# Substitutions in a minibinder against a PaaI family thioesterase

The target was a PaaI family thioesterase from Burkholderiales.

Target sequence: MEAGPGPGLASPEQIAGKSGLEVMQAMLRGEIPYAAIAKTLDFTLIEIESGRAVFQGTPLARHLNPLGTVHGGWAATLLDSALGCAVHTMMPVGRGYTTAELSVNYVKAVTPRIARVRAEGKVIHCGRQLATAEARLVGPDGTLYAHATTTCLVFELPSR

Starting binder sequence: MKTLLEEYAEALGKFVKKVLKEDDDDDETKRVKKIARRMIKLAKKYFGDISPEVIGRLFLKPF

Co-folded model of the target and the binder:
Amino acid sequence: MEAGPGPGLASPEQIAGKSGLEVMQAMLRGEIPYAAIAKTLDFTLIEIESGRAVFQGTPLARHLNPLGTVHGGWAATLLDSALGCAVHTMMPVGRGYTTAELSVNYVKAVTPRIARVRAEGKVIHCGRQLATAEARLVGPDGTLYAHATTTCLVFELPSR
Amino acid sequence: MKTLLEEYAEALGKFVKKVLKEDDDDDETKRVKKIARRMIKLAKKYFGDISPEVIGRLFLKPF
């Protein structure tokens, strides 16, 4: 039995004919590559469903700012991943999306003493040309560390 | 044959230019046009080039 492809670039064949939800489900199952930045920053997709995505991150010493808390960019990337993937699940075959705006509010510093954090993204609106989502970054005890919103453009892809 | 990046980037860039020609009767279209104008402005300012390929590669951020 073959192991999944790991981090990398998706091929046209791996995406062809699939809705965004089907693509994200295949990624969760390890059937298509996941984004290389997830390996670099030590986070993984753990849940996917229509309009919703959850990533889990392990804060480590290499993610720190010089003052000893987890870098805001690490948290922002984790939230961006959850937001974007939640929107992706709403894309029918032949539609793509791109993040146009990301806004993050930091509530409490993440430190390496936290075993893991989860970013849960949920779609707020998915229209013809625009989608929005919100996400929360929480620890294992429910502590809120940050929250975010995104605005994405939605557009037609060429036929194959 | 185009790569996924090339296909998605070209599609996004064409969309950005096309949407500015649409009727802006509703609130969603007005918001999209504001975003599209900013994309065009930034592409022109930093690259002097508003071709669909340049716009798409600058702003394509799926996943």

All structures and changes in binding were predicted by computation, and none was measured.

## E28Q/K61I

Binder E28, in helix 2, hydrogen-bonded to target H125 and the backbone of R128 and Q129, while binder K61 made a backbone hydrogen bond to target T98. The predicted effect of E28Q/K61I was negative, and the starting design remained the parent. No reliable binding mode emerged. Neutral glutamine may accept backbone hydrogen bonds less well than glutamate, although K61I could also have been responsible.

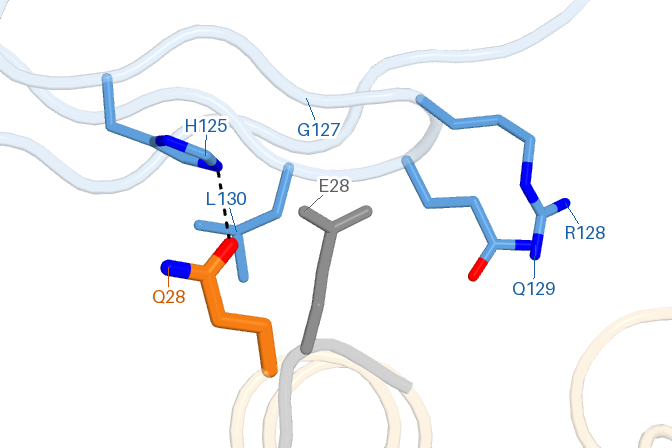
E28Q beside target H125 and G127 to L130, with the old side chain in gray, the new one in orange and target residues in blue. Each close-up shows one of several predicted models, with close polar atoms joined by dashes; the text goes by what most predictions agree on, which may be fewer bonds.

## F15I/P62M

In helix 1, binder F15 lay against target Q129, L153 and F155; binder P62 only grazed target Y97 and T98. F15I/P62M ranked lower than the parent and could not be placed with confidence. Isoleucine may cover the hydrophobic patch less fully than a ring, and removing proline may loosen the binder's tail.

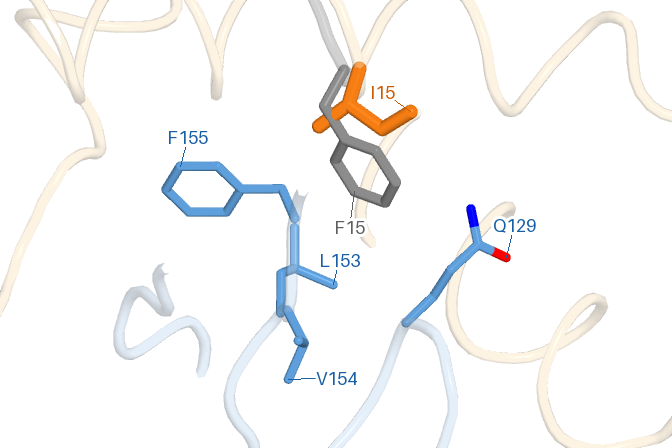
F15I with target Q129, L153 and F155.

## I35F/F63Y

Binder I35 contacted target A100 and L153, and the terminal F63 rested on target V23 and H88. I35F/F63Y was predicted to be tolerated, but was not adopted. F35 additionally reached target E101 and T151, Y63 shifted to target C85, and K61 gained a backbone hydrogen bond to target T99. Both sites seemed to accommodate extra bulk without net benefit.

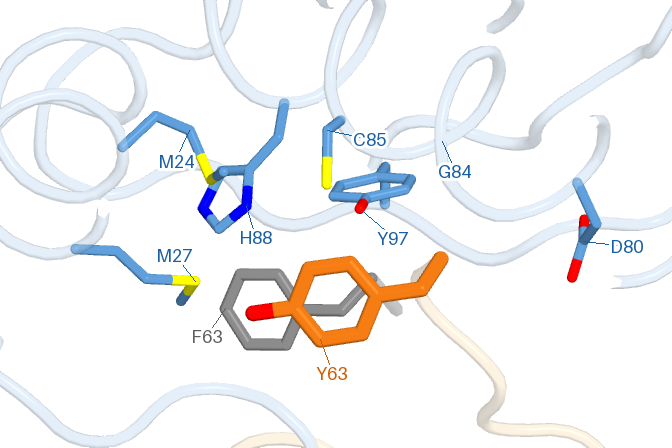
F63Y among target D80, C85, H88 and Y97.

## L12Y/V19L

Binder L12 sat against target T98 and F155, whereas V19 scarcely reached target Q129. L12Y/V19L was predicted to be damaging. The modelled complex was too uncertain to supply contacts, but a larger, more polar tyrosine may fit poorly in the space that leucine occupied.

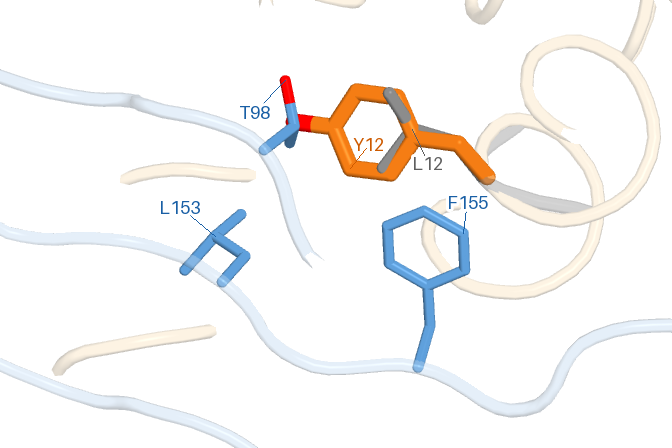
L12Y with target T98, L153 and F155.

## A11G/F63Q

Binder A11 touched target F155 and L157, and F63 combined its contacts on target V23 and H88 with a backbone hydrogen bond to Y97. A11G/F63Q ranked higher and became the parent.

Q63 kept the backbone bond and added a hydrogen bond to target D80, which a phenyl ring cannot offer. G11 made little contact, but binder Y8 now reached target G96 and F155, and L4 reached target I15. The gain may reflect the new polar bond, a closer seating of helix 1, or both.

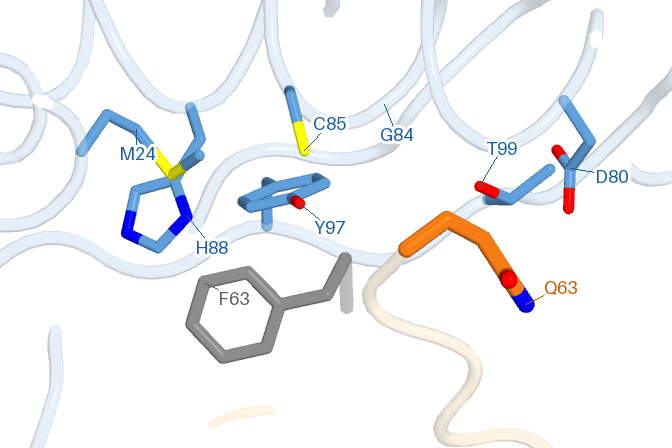
F63Q among target D80, H88, Y97 and T99.

## E22F/E28Q

Binder E22 formed a salt bridge with target R128 and a hydrogen bond to Q129, while E28 held the backbone of the same target loop. The predicted effect of E22F/E28Q was negative. F22 merely leaned on target Q129, and Q28 retained its bond to target H125 but lost those to the backbone. As in the earlier variant containing E28Q, this loop appeared to prefer acidic partners.

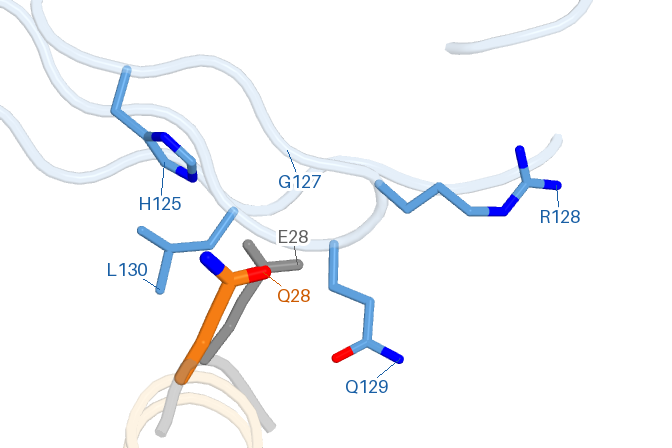
E28Q with target H125, R128, Q129 and L130.

## V19L/Q63F

Binder V19 had only marginal contact with target Q129, and Q63 hydrogen-bonded to target D80. V19L/Q63F ranked lower. L19 stayed peripheral, and the restored F63 packed against target G84, C85 and Y97 without the D80 bond. Binder E22 also lost its bonds to target R128 and Q129. Either loss might have outweighed the hydrogen bonds gained by binder E28 and T29.

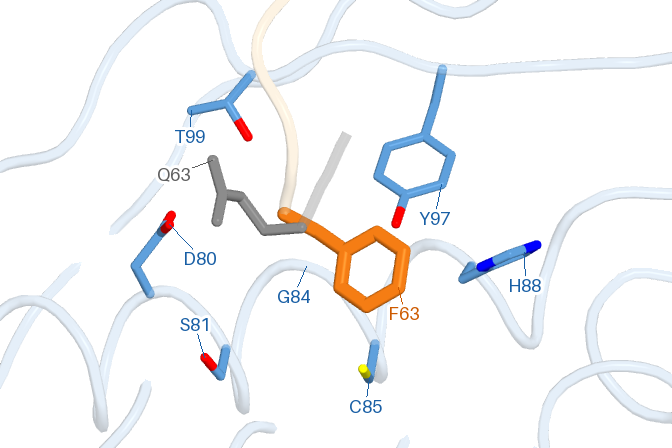
Q63F among target D80, G84, C85 and Y97.

## F59L/L60E

Binder F59, in helix 3, made a backbone hydrogen bond to target T98, and L60 brushed target Y97, T98 and F155. F59L/L60E was predicted to be severely damaging, with no dependable bound structure. A charge beside those aromatic residues is probably costly, and the smaller L59 may have given the binder's own fold less support.

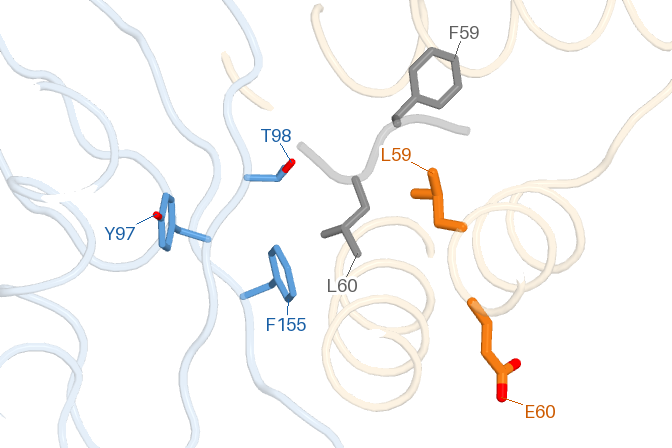
F59L/L60E laid onto the parent's pose, with target Y97, T98 and F155.

## F15L/R38Y

Binder F15 covered target Q129, L153 and F155, while R38 just reached target A100. F15L/R38Y ranked about level with the parent, which was retained. L15 kept all of those partners, Y38 made no persistent contact, and binder K18 came near the similarly charged target R128. Leucine therefore seemed an adequate hydrophobic replacement for the ring.

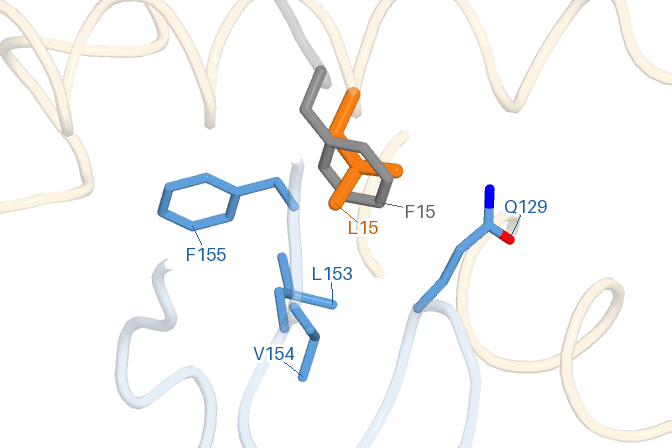
F15L with target Q129, L153 and F155.

## G11M/L12V

Binder G11 lay at the edge of target F155, E156 and P158, and L12 packed against target T98 and F155. The predicted effect of G11M/L12V was strongly negative, and the binder's placement became uncertain. Methionine may have crowded the close approach of helix 1, while valine, shorter than leucine and less suited to helices, may have left a gap.

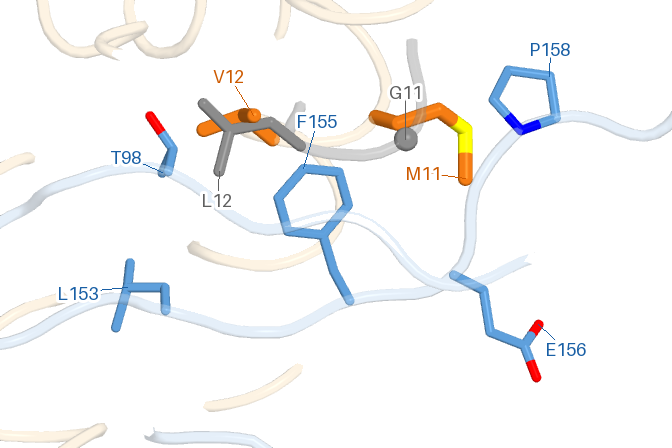
G11M/L12V with target T98, F155, E156 and P158.

## L4V/V32S

Binder L4 contacted target A10, S11, P12 and I15, and V32 contacted target Q129, L130 and L153. L4V/V32S was predicted to be tolerated and was not carried forward. V4 kept target P12 and I15, S32 hydrogen-bonded to target Q129, and E28 exchanged its bond to target H125 for one to the L130 backbone. The new polar contacts may have offset the reduced packing.

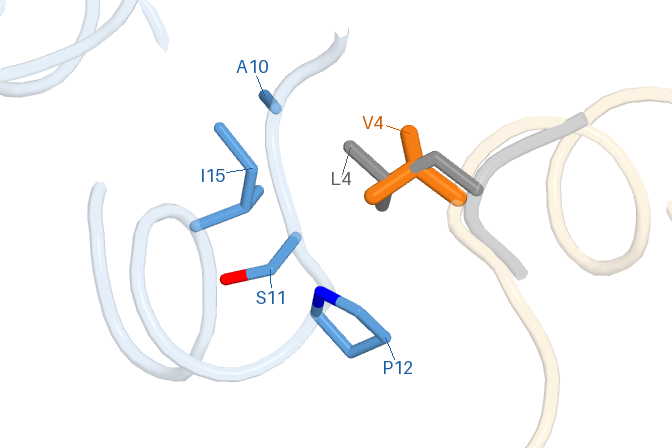
L4V with target A10, S11, P12 and I15.

## E7D/F15D

In this parent, binder E7 touched target P158, and F15 occupied the patch around target L153 and F155. E7D/F15D ranked far lower and yielded no trustworthy pose. Burying aspartate on a hydrophobic surface was the likeliest cause, although both aspartates could also have destabilized helix 1.

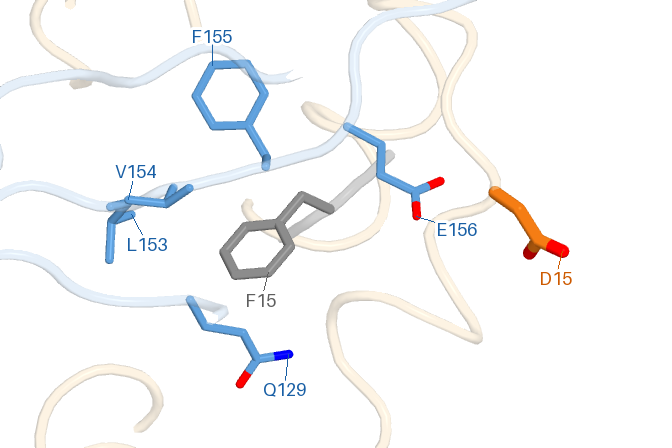
F15D laid onto the parent's pose, with target Q129, L153 and F155.

## L4E/R38E

Binder L4 lay across target A10 to P12 and I15, whereas R38 hardly met target A100. L4E/R38E was predicted to be damaging. E4 only skimmed target I15, E38 had no stable partner, and binder R31 lost a salt bridge to target E101. Lost packing and added negative charge may both have contributed.

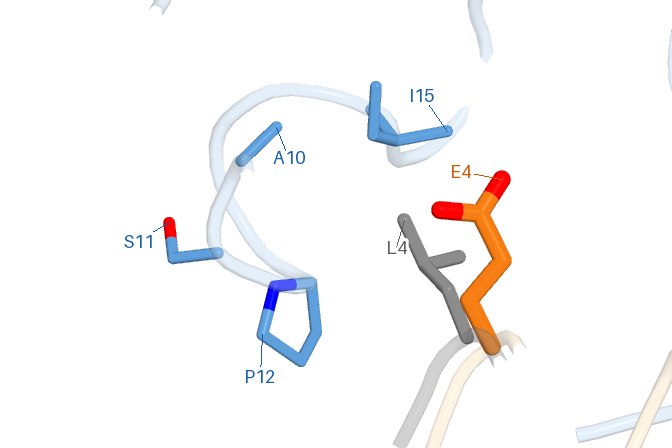
L4E with target A10, S11, P12 and I15.

## L4F/R31H

Binder L4 packed around target P12 and I15, and R31 paired with target E101 while resting on L130. L4F/R31H ranked lower. F4 touched only target I15, and H31 kept target L130 but not the salt bridge. Histidine, shorter and mostly neutral, was probably a poor stand-in for arginine, and the larger ring at position 4 won no new partners.

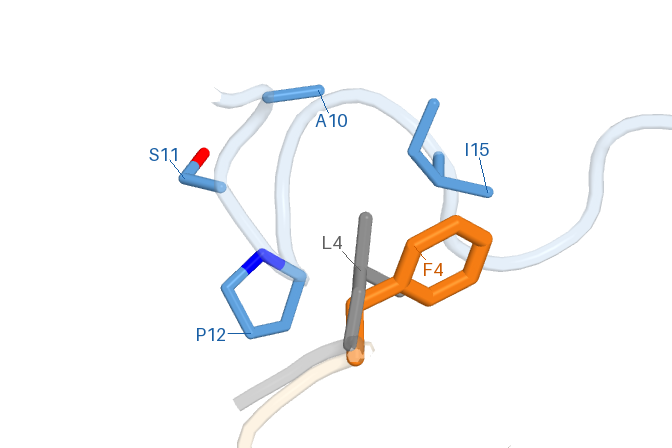
L4F with target A10, S11, P12 and I15.

## E7I/Y8W

Binder E7 contacted target P158, and Y8 lay on target G96, F155 and L157. E7I/Y8W was predicted to be advantageous and became the parent, retaining A11G/F63Q.

I7 spanned target P12 and P158, while W8 covered target G96, Y97 and L157. In the tail, P62 gained contact with target Y97, and Q63 with target S81. An aliphatic group between prolines and a broader aromatic ring plausibly buried more nonpolar surface, but their contributions could not be separated.

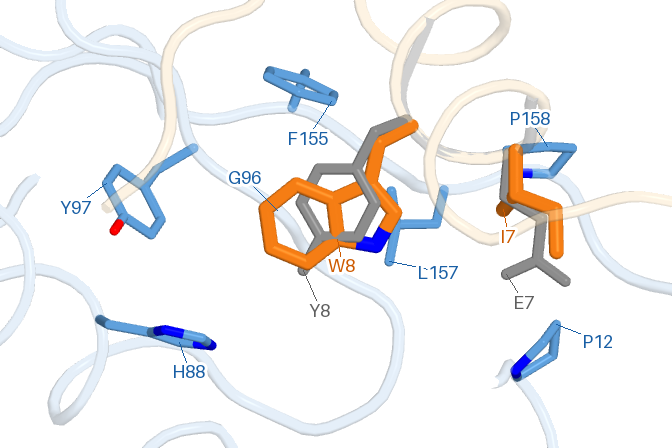
E7I/Y8W with target P12, G96, Y97, L157 and P158.

## L12Y/E22L

Binder L12 still rested on target T98 and F155, and E22 still bonded to target R128 and Q129. The predicted effect of L12Y/E22L was negative. Y12 added target L153 to its partners, but binder M39 lost contact with that residue, and L22 made neither of glutamate's bonds. Both variants containing L12Y fared worse, which suggested crowding, although the missing salt bridge could equally explain this one.

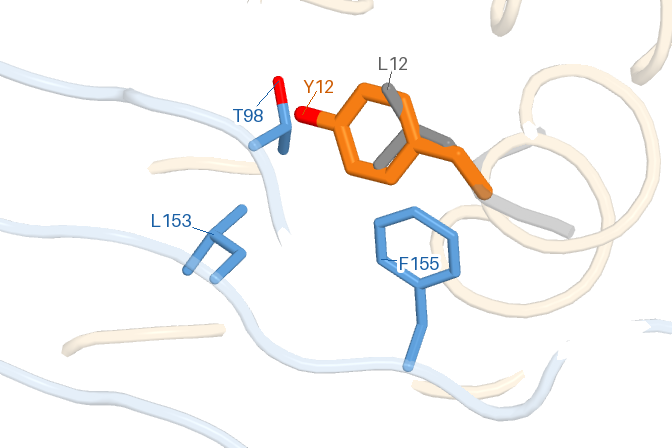
L12Y beside target T98, L153 and F155.

## F15Y/F59W

Binder F15 packed against target Q129, L153 and F155, and F59 made its backbone bond to target T98. F15Y/F59W ranked lower. W59 preserved that bond, while Y15 hydrogen-bonded to target Q129 but left L153. Binder T29 also bonded to target Q129, and E22 lost its hold on target R128 and Q129. The hydroxyl may have rearranged this polar network unfavorably, though a cost from tryptophan could not be excluded.

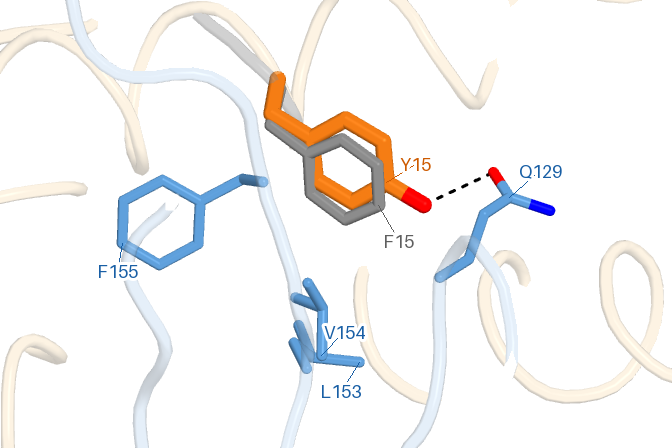
F15Y with target Q129, L153 and F155.

## L4E/K61H

Binder L4 contacted target A10 to P12 and I15, and K61 made backbone hydrogen bonds to target T98 and T99. The predicted effect of L4E/K61H was positive, and both substitutions were kept.

E4 packed against target I15 and formed a salt bridge with R160. H61 preserved the backbone bonds, and Q63 gained a hydrogen bond to target T99 while leaving S81. The salt bridge, absent from the lower-ranking L4E/R38E variant, may have helped, so the value of E4 appeared to depend on the surrounding sequence. The unchanged contacts at position 61 did not explain any contribution from histidine.

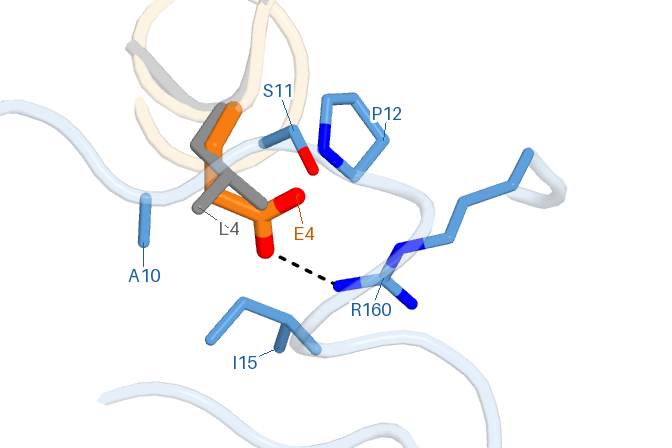
L4E with target P12, I15 and R160.

## The final design and the target's preferences

The best design combined A11G/F63Q, E7I/Y8W and L4E/K61H. It ranked far higher than the starting design, and its interface was predicted with confidence.

Final binder sequence: MKTELEIWAEGLGKFVKKVLKEDDDDDETKRVKKIARRMIKLAKKYFGDISPEVIGRLFLHPQ

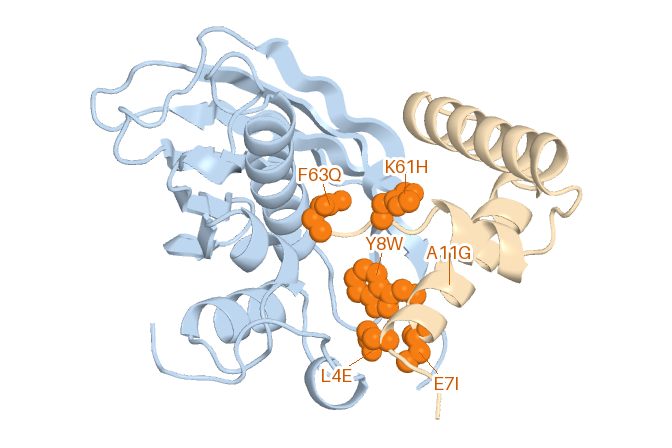
The final complex, with the target in pale blue, the binder in pale orange and side chains that differ from the start as orange spheres.

Because substitutions came in pairs, preferences at single positions remained inferences. The predictions favored a hydrophobic face on helix 1: I7 between target P12 and P158, W8 over target G96, Y97 and L157, and L12 and F15 around target F155, with a very small residue at position 11. Leucine was tolerated at position 15. On helix 2, V32, I35 and M39 covered target L153, with some latitude at positions 32 and 35.

Around this core, the predictions favored specific polar partners: acidic E22 and E28 at the target's R128 and Q129, arginine at binder position 31, and a tail that bonded through its backbone to target Y97 to T99 and presented Q63 to target D80. Glutamate at binder position 4 was favored only where it reached target R160.

The predictions argued most strongly against pairs that put acidic residues at binder positions 15 or 60, or combined bulk at 11 with a shorter side chain at 12. They also disfavored variants with tyrosine at 12 or 15, isoleucine at 15, or no carboxylate at 22 or 28.